# Fitting a helical minibinder to Immunity protein 50

How can a binder cover a nonpolar patch of β-strands while also satisfying the acidic side chains, aromatic rings and backbone groups of the loops around it? This site on Immunity protein 50, from Bacillales, poses that problem for a 73-residue minibinder. Every structure and outcome here is a computational prediction, with no binding measured.

The target, possibly one domain of the protein: MEENLKDMDFGYFIGQVVTGVNTDEHAPLVIQFEKGSLIVECPWRLCRNNEIILGETDCISAPDKFTYKEIYKIIGKKKIVGIDNFMGRFFVITFEDQIIFELFHASSYFEGWNLIGDNGFGLFTIPGGEYA

The starting binder: MSERIKELFTAKQERLLAQYREIPDSVDLEDSPEFRHINRNMRYAGEQAEENGNEAGLAVFRRYAALVERRLQ

The two are predicted to dock like this:
């Protein structure tokens, strides 16, 4: 139950709503909350009721059909009801209406994700799945 | 933005700069998915540094941009 678990209090984010998702696919995916943000540089997917409804592969492989606007259509104005972090390698945000956003830090070389709170919370995953 | 968050971003930019410098000179950057990934994230971090007054982060981004510009000439 090392120091990392004690420093990972996600309660600040619970109850916040999604206020924006960047629409520039030439930038990393950024999800804005009322009092924070999440930068995503790793694989991800959105699920609803145990079904994958949108994933990074869709946006990469079929960009004419799937853009970051589709993400906002799914999670925009939804409240965060839970956050589960499994060693930084599997990171899960649960929204209301049984919508789940899953991040997979899957790189030994590239960055993963950054969770930032307006209160000074900062959790940056780095190559290999450790934290900065 | 707190000073701690600025430091985390600056450190991220330093890692991205180091990764850029590891791309072999023989690689055509315009056809490199590795470069595209690094550049996309470095440009975003640079925009954040400018927006938030992160002088250290801006300095890292400017060093990166100068190296890239020189290599693309």
């Amino acid at each position: 139950m090392e120091e990392n678990l004690k420093d990972m209090d996600f309660g600040y984010f619970i109850g916040q709503v999604v206020t924006g998702v960047n629409t520039d696919e030439h930038a990393p995916l950024v999800i804005q909350f009322e009092k924070g943000s999440l930068i995503v540089e790793c694989p991800w997917r959105l699920c609803r009721n145990n079904e994958i409804i949108l994933g990074e592969t869709d946006c990469i492989s079929a960009p004419d059909k799937f853009t970051y606007k589709e993400i906002y259509k799914i999670i925009g104005k939804k409240k965060i009801v839970g956050i589960d972090n499994f060693m930084g390698r599997f990171f899960v945000i649960t929204f209301e209406d049984q919508i789940i956003f899953e991040l997979f830090h899957a790189s030994s070389y590239f960055e993963g994700w950054n969770l930032i709170g307006d209160n000074g919370f900062g959790l940056f995953t780095i190559p290999g799945g450790e934290y900065a | 933005m707190s000073e701690r968050i600025k430091e985390l971003f600056t450190a991220k930019q330093e890692r991205l700069l180091a990764q850029y410098r590891e791309i072999p000179d023989s690689v055509d950057l315009e056809d490199s998915p590795e470069f595209r990934h690094i550049n996309r994230n470095m440009r975003y971090a640079g925009e954040q540094a400018e927006e938030n007054g992160n002088e250290a982060g801006l300095a890292v981004f400017r060093r990166y941009a100068a190296l890239v510009e020189r290599r693309l000439q």

Two binder helices face the target. On helix 1, Ile5, Leu8 and Phe9 cover the strands around target Ile116 and Phe124, while binder Lys12 and Arg15 pair with target Glu41 and Glu111. Helix 2 runs from target Phe110 toward Pro28 and Val30. Each design makes one or more swaps in the incumbent, the best binder so far, and is compared with it.

## Around the target's aromatic loop

What does p.His37Lys do, given that the binder's histidine rests against target Phe110? The design is predicted to bind better and becomes the incumbent. Lys37 keeps the ring contact and adds a hydrogen bond to the backbone of target Glu41. Lysine probably suits this spot because its hydrocarbon stem can lie along a ring while its amine reaches a carbonyl.

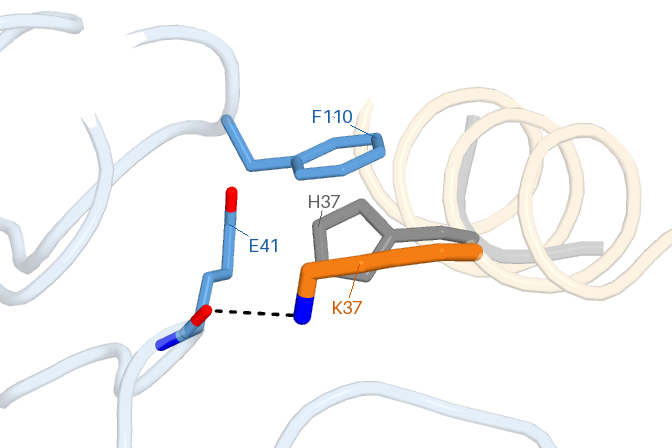
The p.His37Lys swap, with the old side chain in gray, the new one in orange, and target Glu41 and Phe110 in blue. Throughout, dashed lines are the polar contacts of just the one model drawn; the text follows the consensus of the predictions, so the two can differ.

Binder Arg4 hydrogen-bonds to the backbone of target Gly122. Binder Gln19, Glu22 and Glu34 all hydrogen-bond to target Tyr109, and Glu34 also meets target Phe110. How do p.Arg4Leu, p.Gln19Ile, p.Glu22His and p.Glu34Ala fare together? They give a far poorer predicted binder. Ile19 and Ala34 still touch the aromatic loop, but all those hydrogen bonds vanish. Their loss is the likely cost, though no single swap can be blamed.

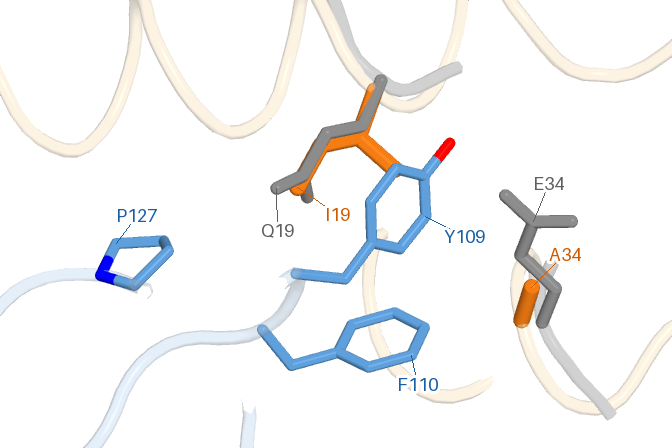
The p.Gln19Ile and p.Glu34Ala swaps beside target Tyr109, Phe110 and Pro127.

## Along helix 1

In the incumbent, Ile5 only grazes target Ile116 and the stretch from Gly120 to Gly122. What follows from p.Ile5Lys? This design is predicted to bind far worse. Lys5 does settle against Ile116, but that brings a charge to a nonpolar patch, where it probably sheds water without finding a partner.

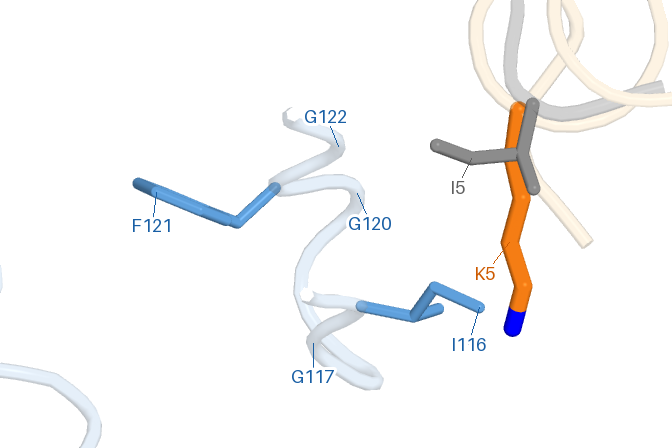
The p.Ile5Lys swap near target Ile116, Gly120, Phe121 and Gly122.

And if the same lightly engaged isoleucine undergoes p.Ile5Val? Predicted binding is about the same, so Ile5 stays. Valine contacts target Ile116 and Gly120. Set beside the lysine result, this suggests that nonpolar character matters more here than one carbon of length.

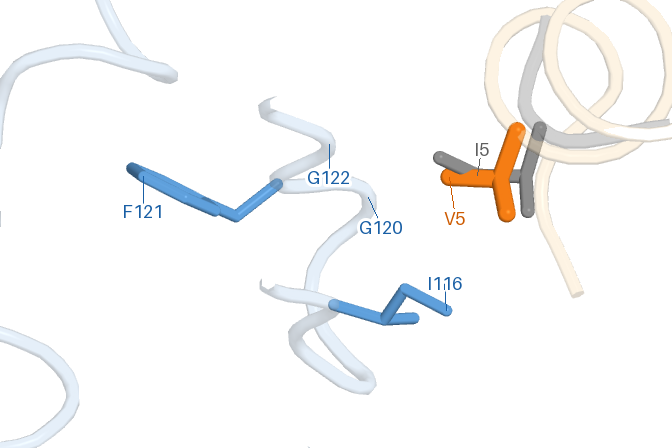
The p.Ile5Val swap with target Ile116, Gly120, Phe121 and Gly122.

Binder Ser2, in the loop before helix 1, brushes target Gly120. Does p.Ser2Ala shift the balance? The design is predicted to bind about as well as the incumbent, which remains. Alanine makes the same faint contact, so the hydroxyl appears to contribute little.

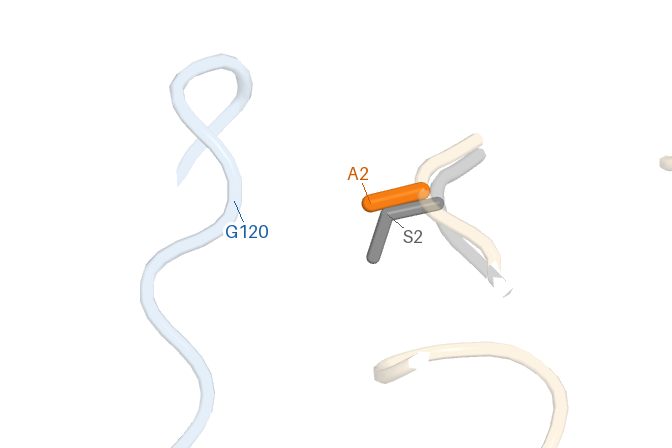
The p.Ser2Ala swap next to target Gly120.

What happens with p.Arg15Tyr, where the binder's arginine forms a salt bridge with target Glu111 and leans on target Ile126? The result is a poorer predicted binder. Tyr15 hydrogen-bonds to the backbone of target Tyr109 and meets target Pro127, but the salt bridge goes, as does binder Glu22's bond to Tyr109. The new contacts seemingly cannot repay the lost charge pair.

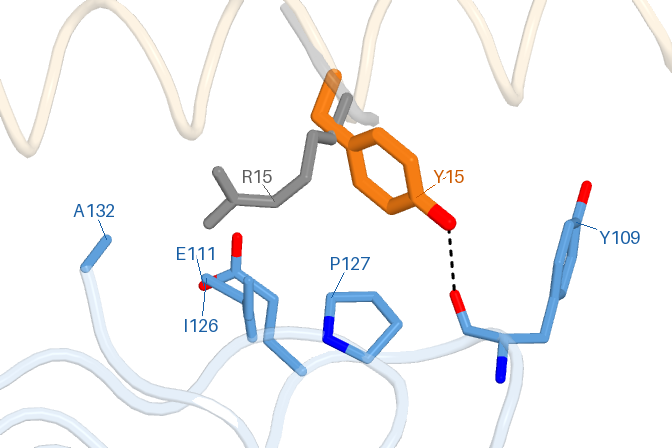
The p.Arg15Tyr swap among target Tyr109, Glu111, Ile126 and Pro127.

Binder Arg21 has no lasting contact with the target. What comes of p.Arg21Gln? Predicted binding hardly moves, and the swap is dropped. Glutamine does not engage the target either, as expected for a position outside the interface.

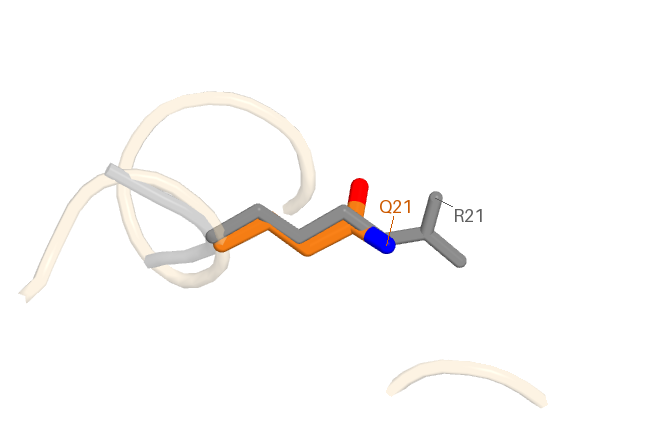
The p.Arg21Gln swap, with no target residue near enough to draw.

## Where both helices meet the target

Binder Asn41 hydrogen-bonds to target Glu41, whereas binder Glu7, Tyr20 and Glu47 make no stable contact across the interface. What is the joint effect of p.Glu7Arg, p.Tyr20Leu, p.Asn41Asp and p.Glu47Lys? The design is a better predicted binder, and all four swaps join Lys37 in the incumbent.

The contacts do not readily explain this. Arg7, Leu20 and Lys47 remain unengaged, and Asp41 puts a negative charge beside target Glu41, which is normally unfavorable. Binder Lys12 does gain packing against target Glu41 and Phe124, and the net rise in positive charge may suit an acidic target, but the credit cannot be divided.

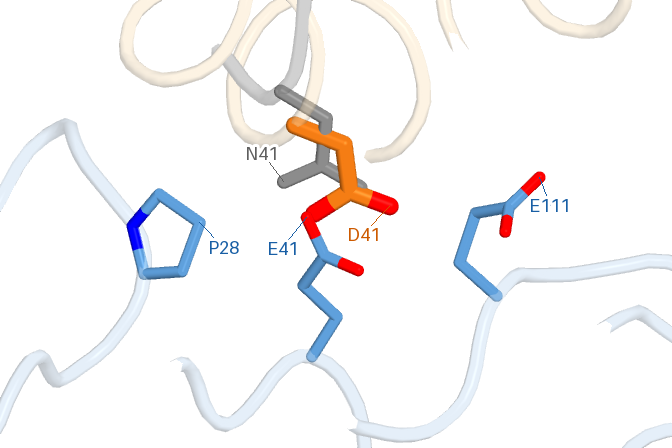
The binder's p.Asn41Asp swap with target Pro28, Glu41 and Glu111.

How does p.Glu34Ala fare alone, when the binder's glutamate hydrogen-bonds to target Tyr109 and lies against target Phe110? It leaves predicted binding essentially unchanged, and Glu34 is retained. Alanine loses the bond and only skims Phe110. These contacts look dispensable, which hints that the earlier design containing this swap suffers from its other changes or from the combination.

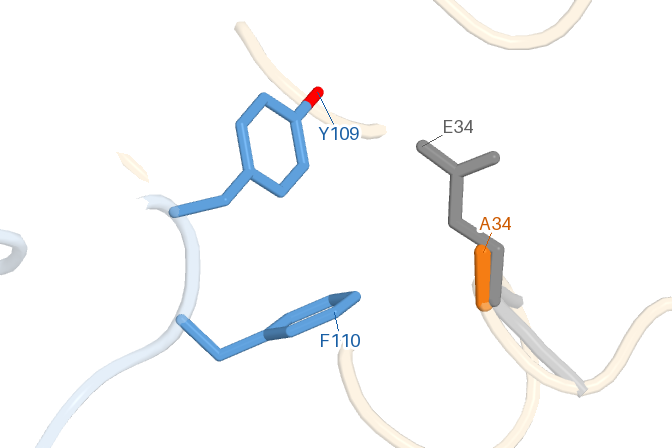
The p.Glu34Ala swap beside target Tyr109 and Phe110.

Binder Arg4 now pairs with target Asp7 besides bonding to the Gly122 backbone. Binder Ile5 touches target Ile116, binder Leu8 covers target Phe124 and Ala132, and binder Glu22 bonds to target Tyr109. Where do p.Arg4Val, p.Ile5Leu, p.Leu8Trp and p.Glu22Asn lead? The design is predicted to bind far worse. Trp8 keeps leucine's partners and Leu5 shifts to Phe124, but Val4 disengages, Asn22 scarcely reaches Tyr109, and binder Lys12 leaves Phe124. Lost polar contacts and crowding by tryptophan are both plausible causes.

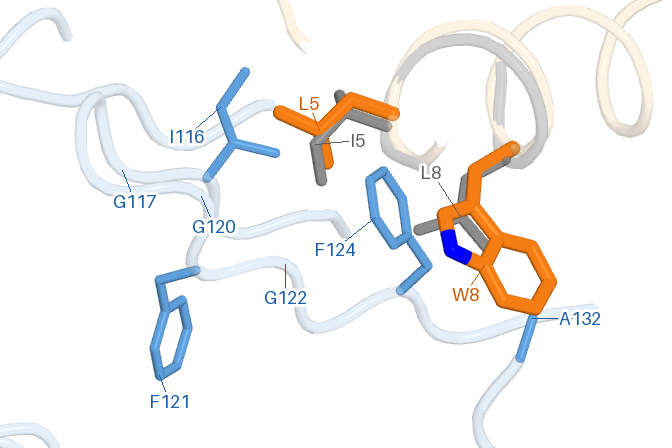
The p.Ile5Leu and p.Leu8Trp swaps with target Ile116, Phe124 and Ala132.

What about p.Arg4Tyr, p.Arg15Tyr, p.Arg40Phe and p.Tyr44Val together? The first two arginines pair with target Asp7 and Glu111. Binder Arg40 hydrogen-bonds to target Tyr68 and the backbone of target Glu25 and Ala27, while binder Tyr44 covers target Pro28, Val30 and Ile39. This is a far poorer predicted binder. It cannot be placed reliably on the target, so its new contacts are unknown. Removing polar anchors from both helices while shrinking a packing residue may simply be too much.

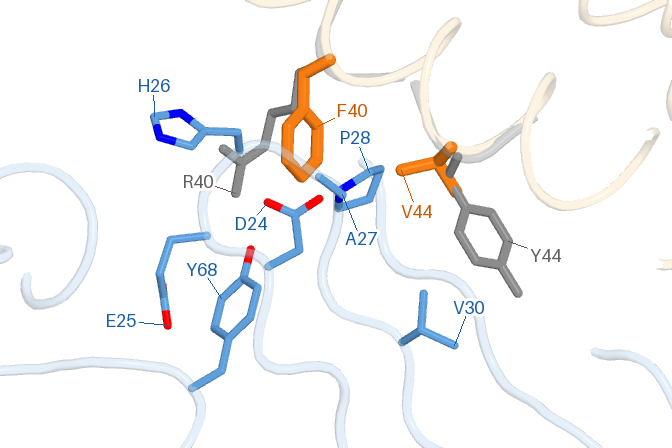
The p.Arg40Phe and p.Tyr44Val swaps, laid onto the incumbent's pose, near target Glu25, Ala27, Pro28, Val30 and Tyr68.

Binder Arg43 makes a salt bridge with target Asp24 and rests on target His26 and Ala27. How does the prediction respond to p.Arg43Asn? The design is an equally good predicted binder, or nearly so, and Arg43 stays. Asn43 gives up the salt bridge but hydrogen-bonds to the His26 backbone. Either that bond compensates, or this charge pair is worth little to begin with.

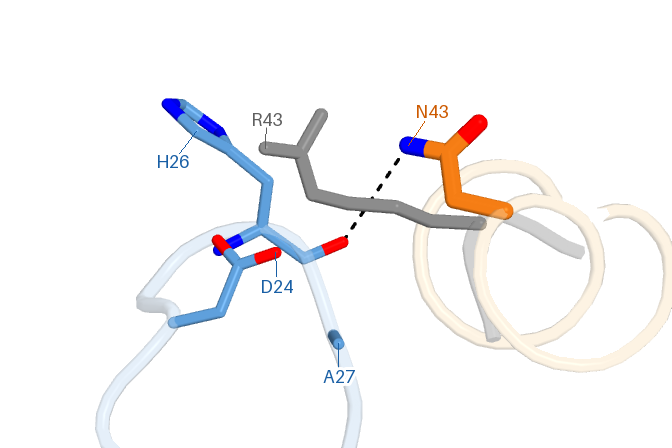
The p.Arg43Asn swap beside target Asp24, His26 and Ala27.

## The target's acidic side chains and neighboring strands

Binder Lys12 pairs with target Glu41, hydrogen-bonds to target Asn114, and touches target Glu111 and Phe124. What if p.Lys12Leu comes with p.Ile5Pro, p.Lys37Tyr and p.Arg40Ser, which replace partners of target Ile116, the Glu41 backbone and the Glu25 loop? Predicted binding is far worse, and no dependable arrangement of the complex emerges. Leucine cannot balance an acid, proline can disrupt a helix, and serine lacks arginine's reach, so several swaps could contribute.

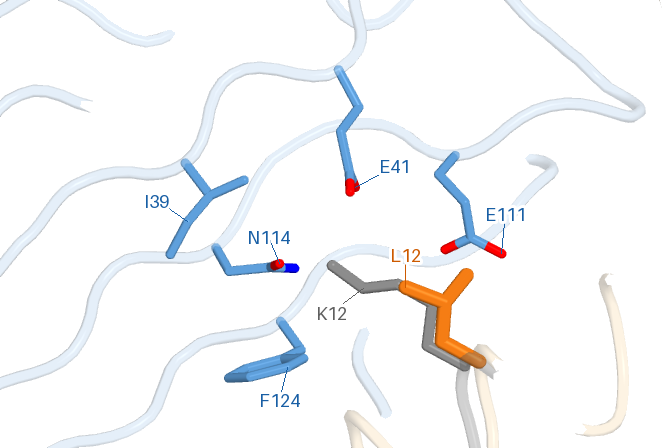
The p.Lys12Leu swap, superimposed on the incumbent's pose, with target Glu41, Glu111, Asn114 and Phe124.

Binder Arg15 now lies against target Ile126 and Pro127 as well as pairing with target Glu111. What does p.Arg15Leu make of this mixed setting? The design is predicted to bind worse. Leu15 keeps only the Pro127 contact, although binder Lys12 picks up a salt bridge to Glu111. Since tyrosine and leucine each fall short alone, arginine's charge and reach probably matter here.

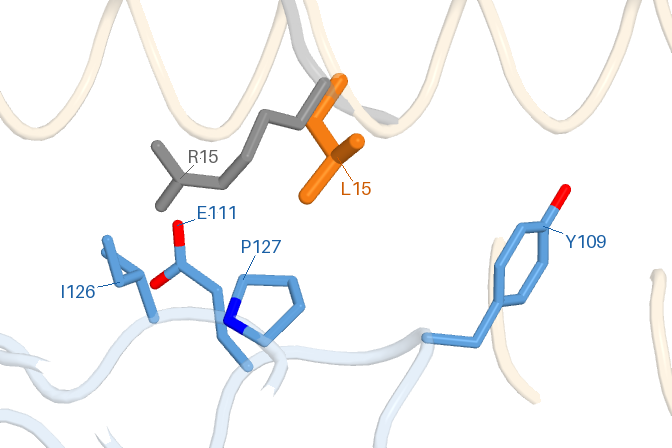
The p.Arg15Leu swap among target Tyr109, Glu111, Ile126 and Pro127.

Binder Gln19 and Glu22 bond to target Tyr109, binder Lys37 bonds to the target's Glu41 backbone, and binder Tyr44 sits over target Pro28, Val30 and Ile39. How does a design with p.Gln19Phe, p.Glu22Arg, p.Lys37Gln and p.Tyr44Phe compare? It is a far poorer predicted binder, too uncertainly positioned for contacts to be read. Disturbed hydrogen bonding around Tyr109 is one possible reason, and the result cannot show whether Tyr44 needs its hydroxyl.

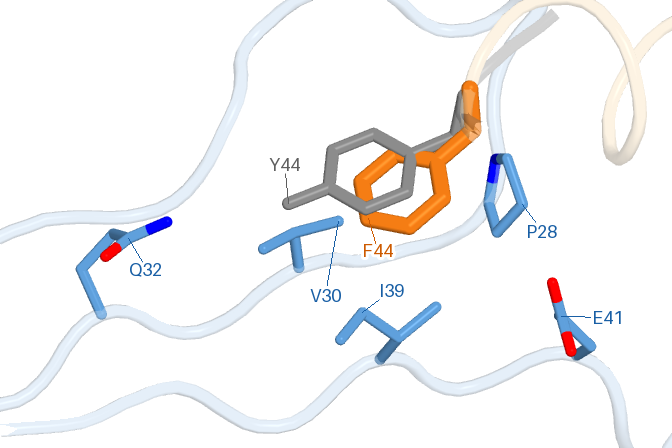
The p.Tyr44Phe swap, overlaid on the incumbent's pose, with target Pro28, Val30, Gln32 and Ile39.

What results from p.Arg4Lys, p.Gln19Phe, p.Glu34Ala and p.Ile38Gln? The arginine holds target Asp7 and Gly122, the glutamine and glutamate bond to target Tyr109, and the isoleucine just brushes target Phe110. The combination is predicted to bind worse. Binder Phe19, Ala34 and Gln38 all contact Phe110, but the bonds from positions 19 and 34 to Tyr109 disappear. Lys4 keeps the charge yet makes neither of arginine's polar contacts. Extra packing appears a weak substitute for these directed interactions.

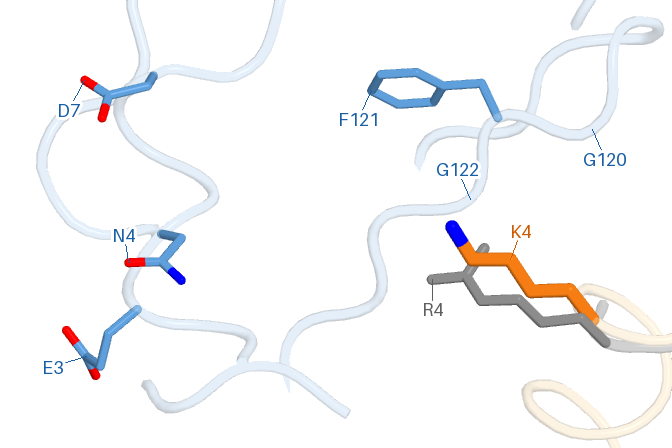
The binder's p.Arg4Lys swap near target Asp7, Gly120 and Gly122.

Binder Ile5 touches target Ile116, binder Glu14 has no regular partner, and binder Lys37 and Asp41 both meet target Glu41. What do p.Ile5Val, p.Glu14Ala, p.Lys37His and p.Asp41Asn do together? They yield a poorer predicted binder. Val5 contacts target Ile116 and Gly120, and Asn41 touches target Glu41 without a hydrogen bond. His37 stays on target Phe110 but loses the backbone bond. That loss is a likely contributor, given the earlier single swap at position 37, though the others may share the cost.

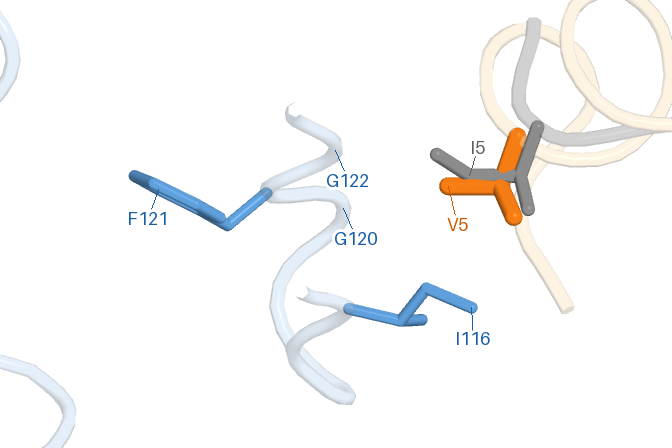
The p.Ile5Val swap beside target Ile116, Gly120, Phe121 and Gly122.

## The whole interface

The best design carries p.Glu7Arg, p.Tyr20Leu, p.His37Lys, p.Asn41Asp and p.Glu47Lys. It is predicted to bind far better than the starting binder, and its interface is modelled with confidence.

Its sequence: MSERIKRLFTAKQERLLAQLREIPDSVDLEDSPEFRKINRDMRYAGKQAEENGNEAGLAVFRRYAALVERRLQ

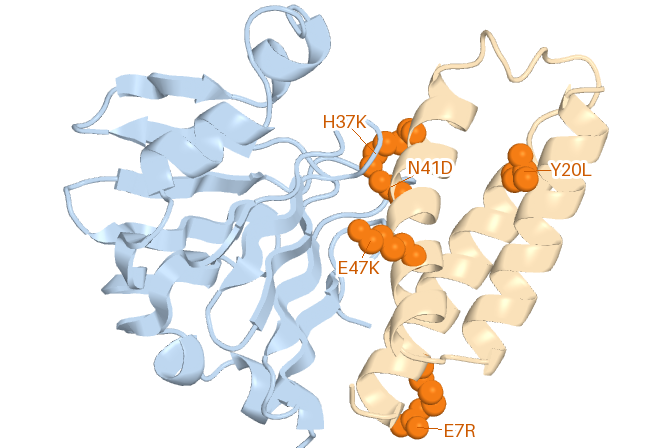
The final complex, with the target in pale blue, the binder in pale orange, and side chains that differ from the start as orange spheres.

What, then, does this target want? The predictions favor nonpolar side chains over its strands, with long, positively charged ones reaching its acids and backbone. Single swaps give the firmest guidance for the binder: isoleucine or valine at position 5 by target Ile116, arginine at 15 for target Glu111, and lysine at 37 for target Phe110 and the Glu41 backbone.

Modelled contacts and combined swaps suggest, less firmly, keeping binder Arg4 for target Asp7, Lys12 for target Glu41, Arg40 for the target's Glu25 loop, and Gln19 and Glu22 for target Tyr109. Binder Leu8, Phe9 and Tyr44 supply further nonpolar cover. Binder positions 2, 21, 34 and 43 tolerate the single swaps tried, while Arg7, Leu20, Asp41 and Lys47 are supported only as a group.

The predictions disfavor lysine at binder position 5, an uncharged replacement at 15, and trading several polar contacts at once for nonpolar packing.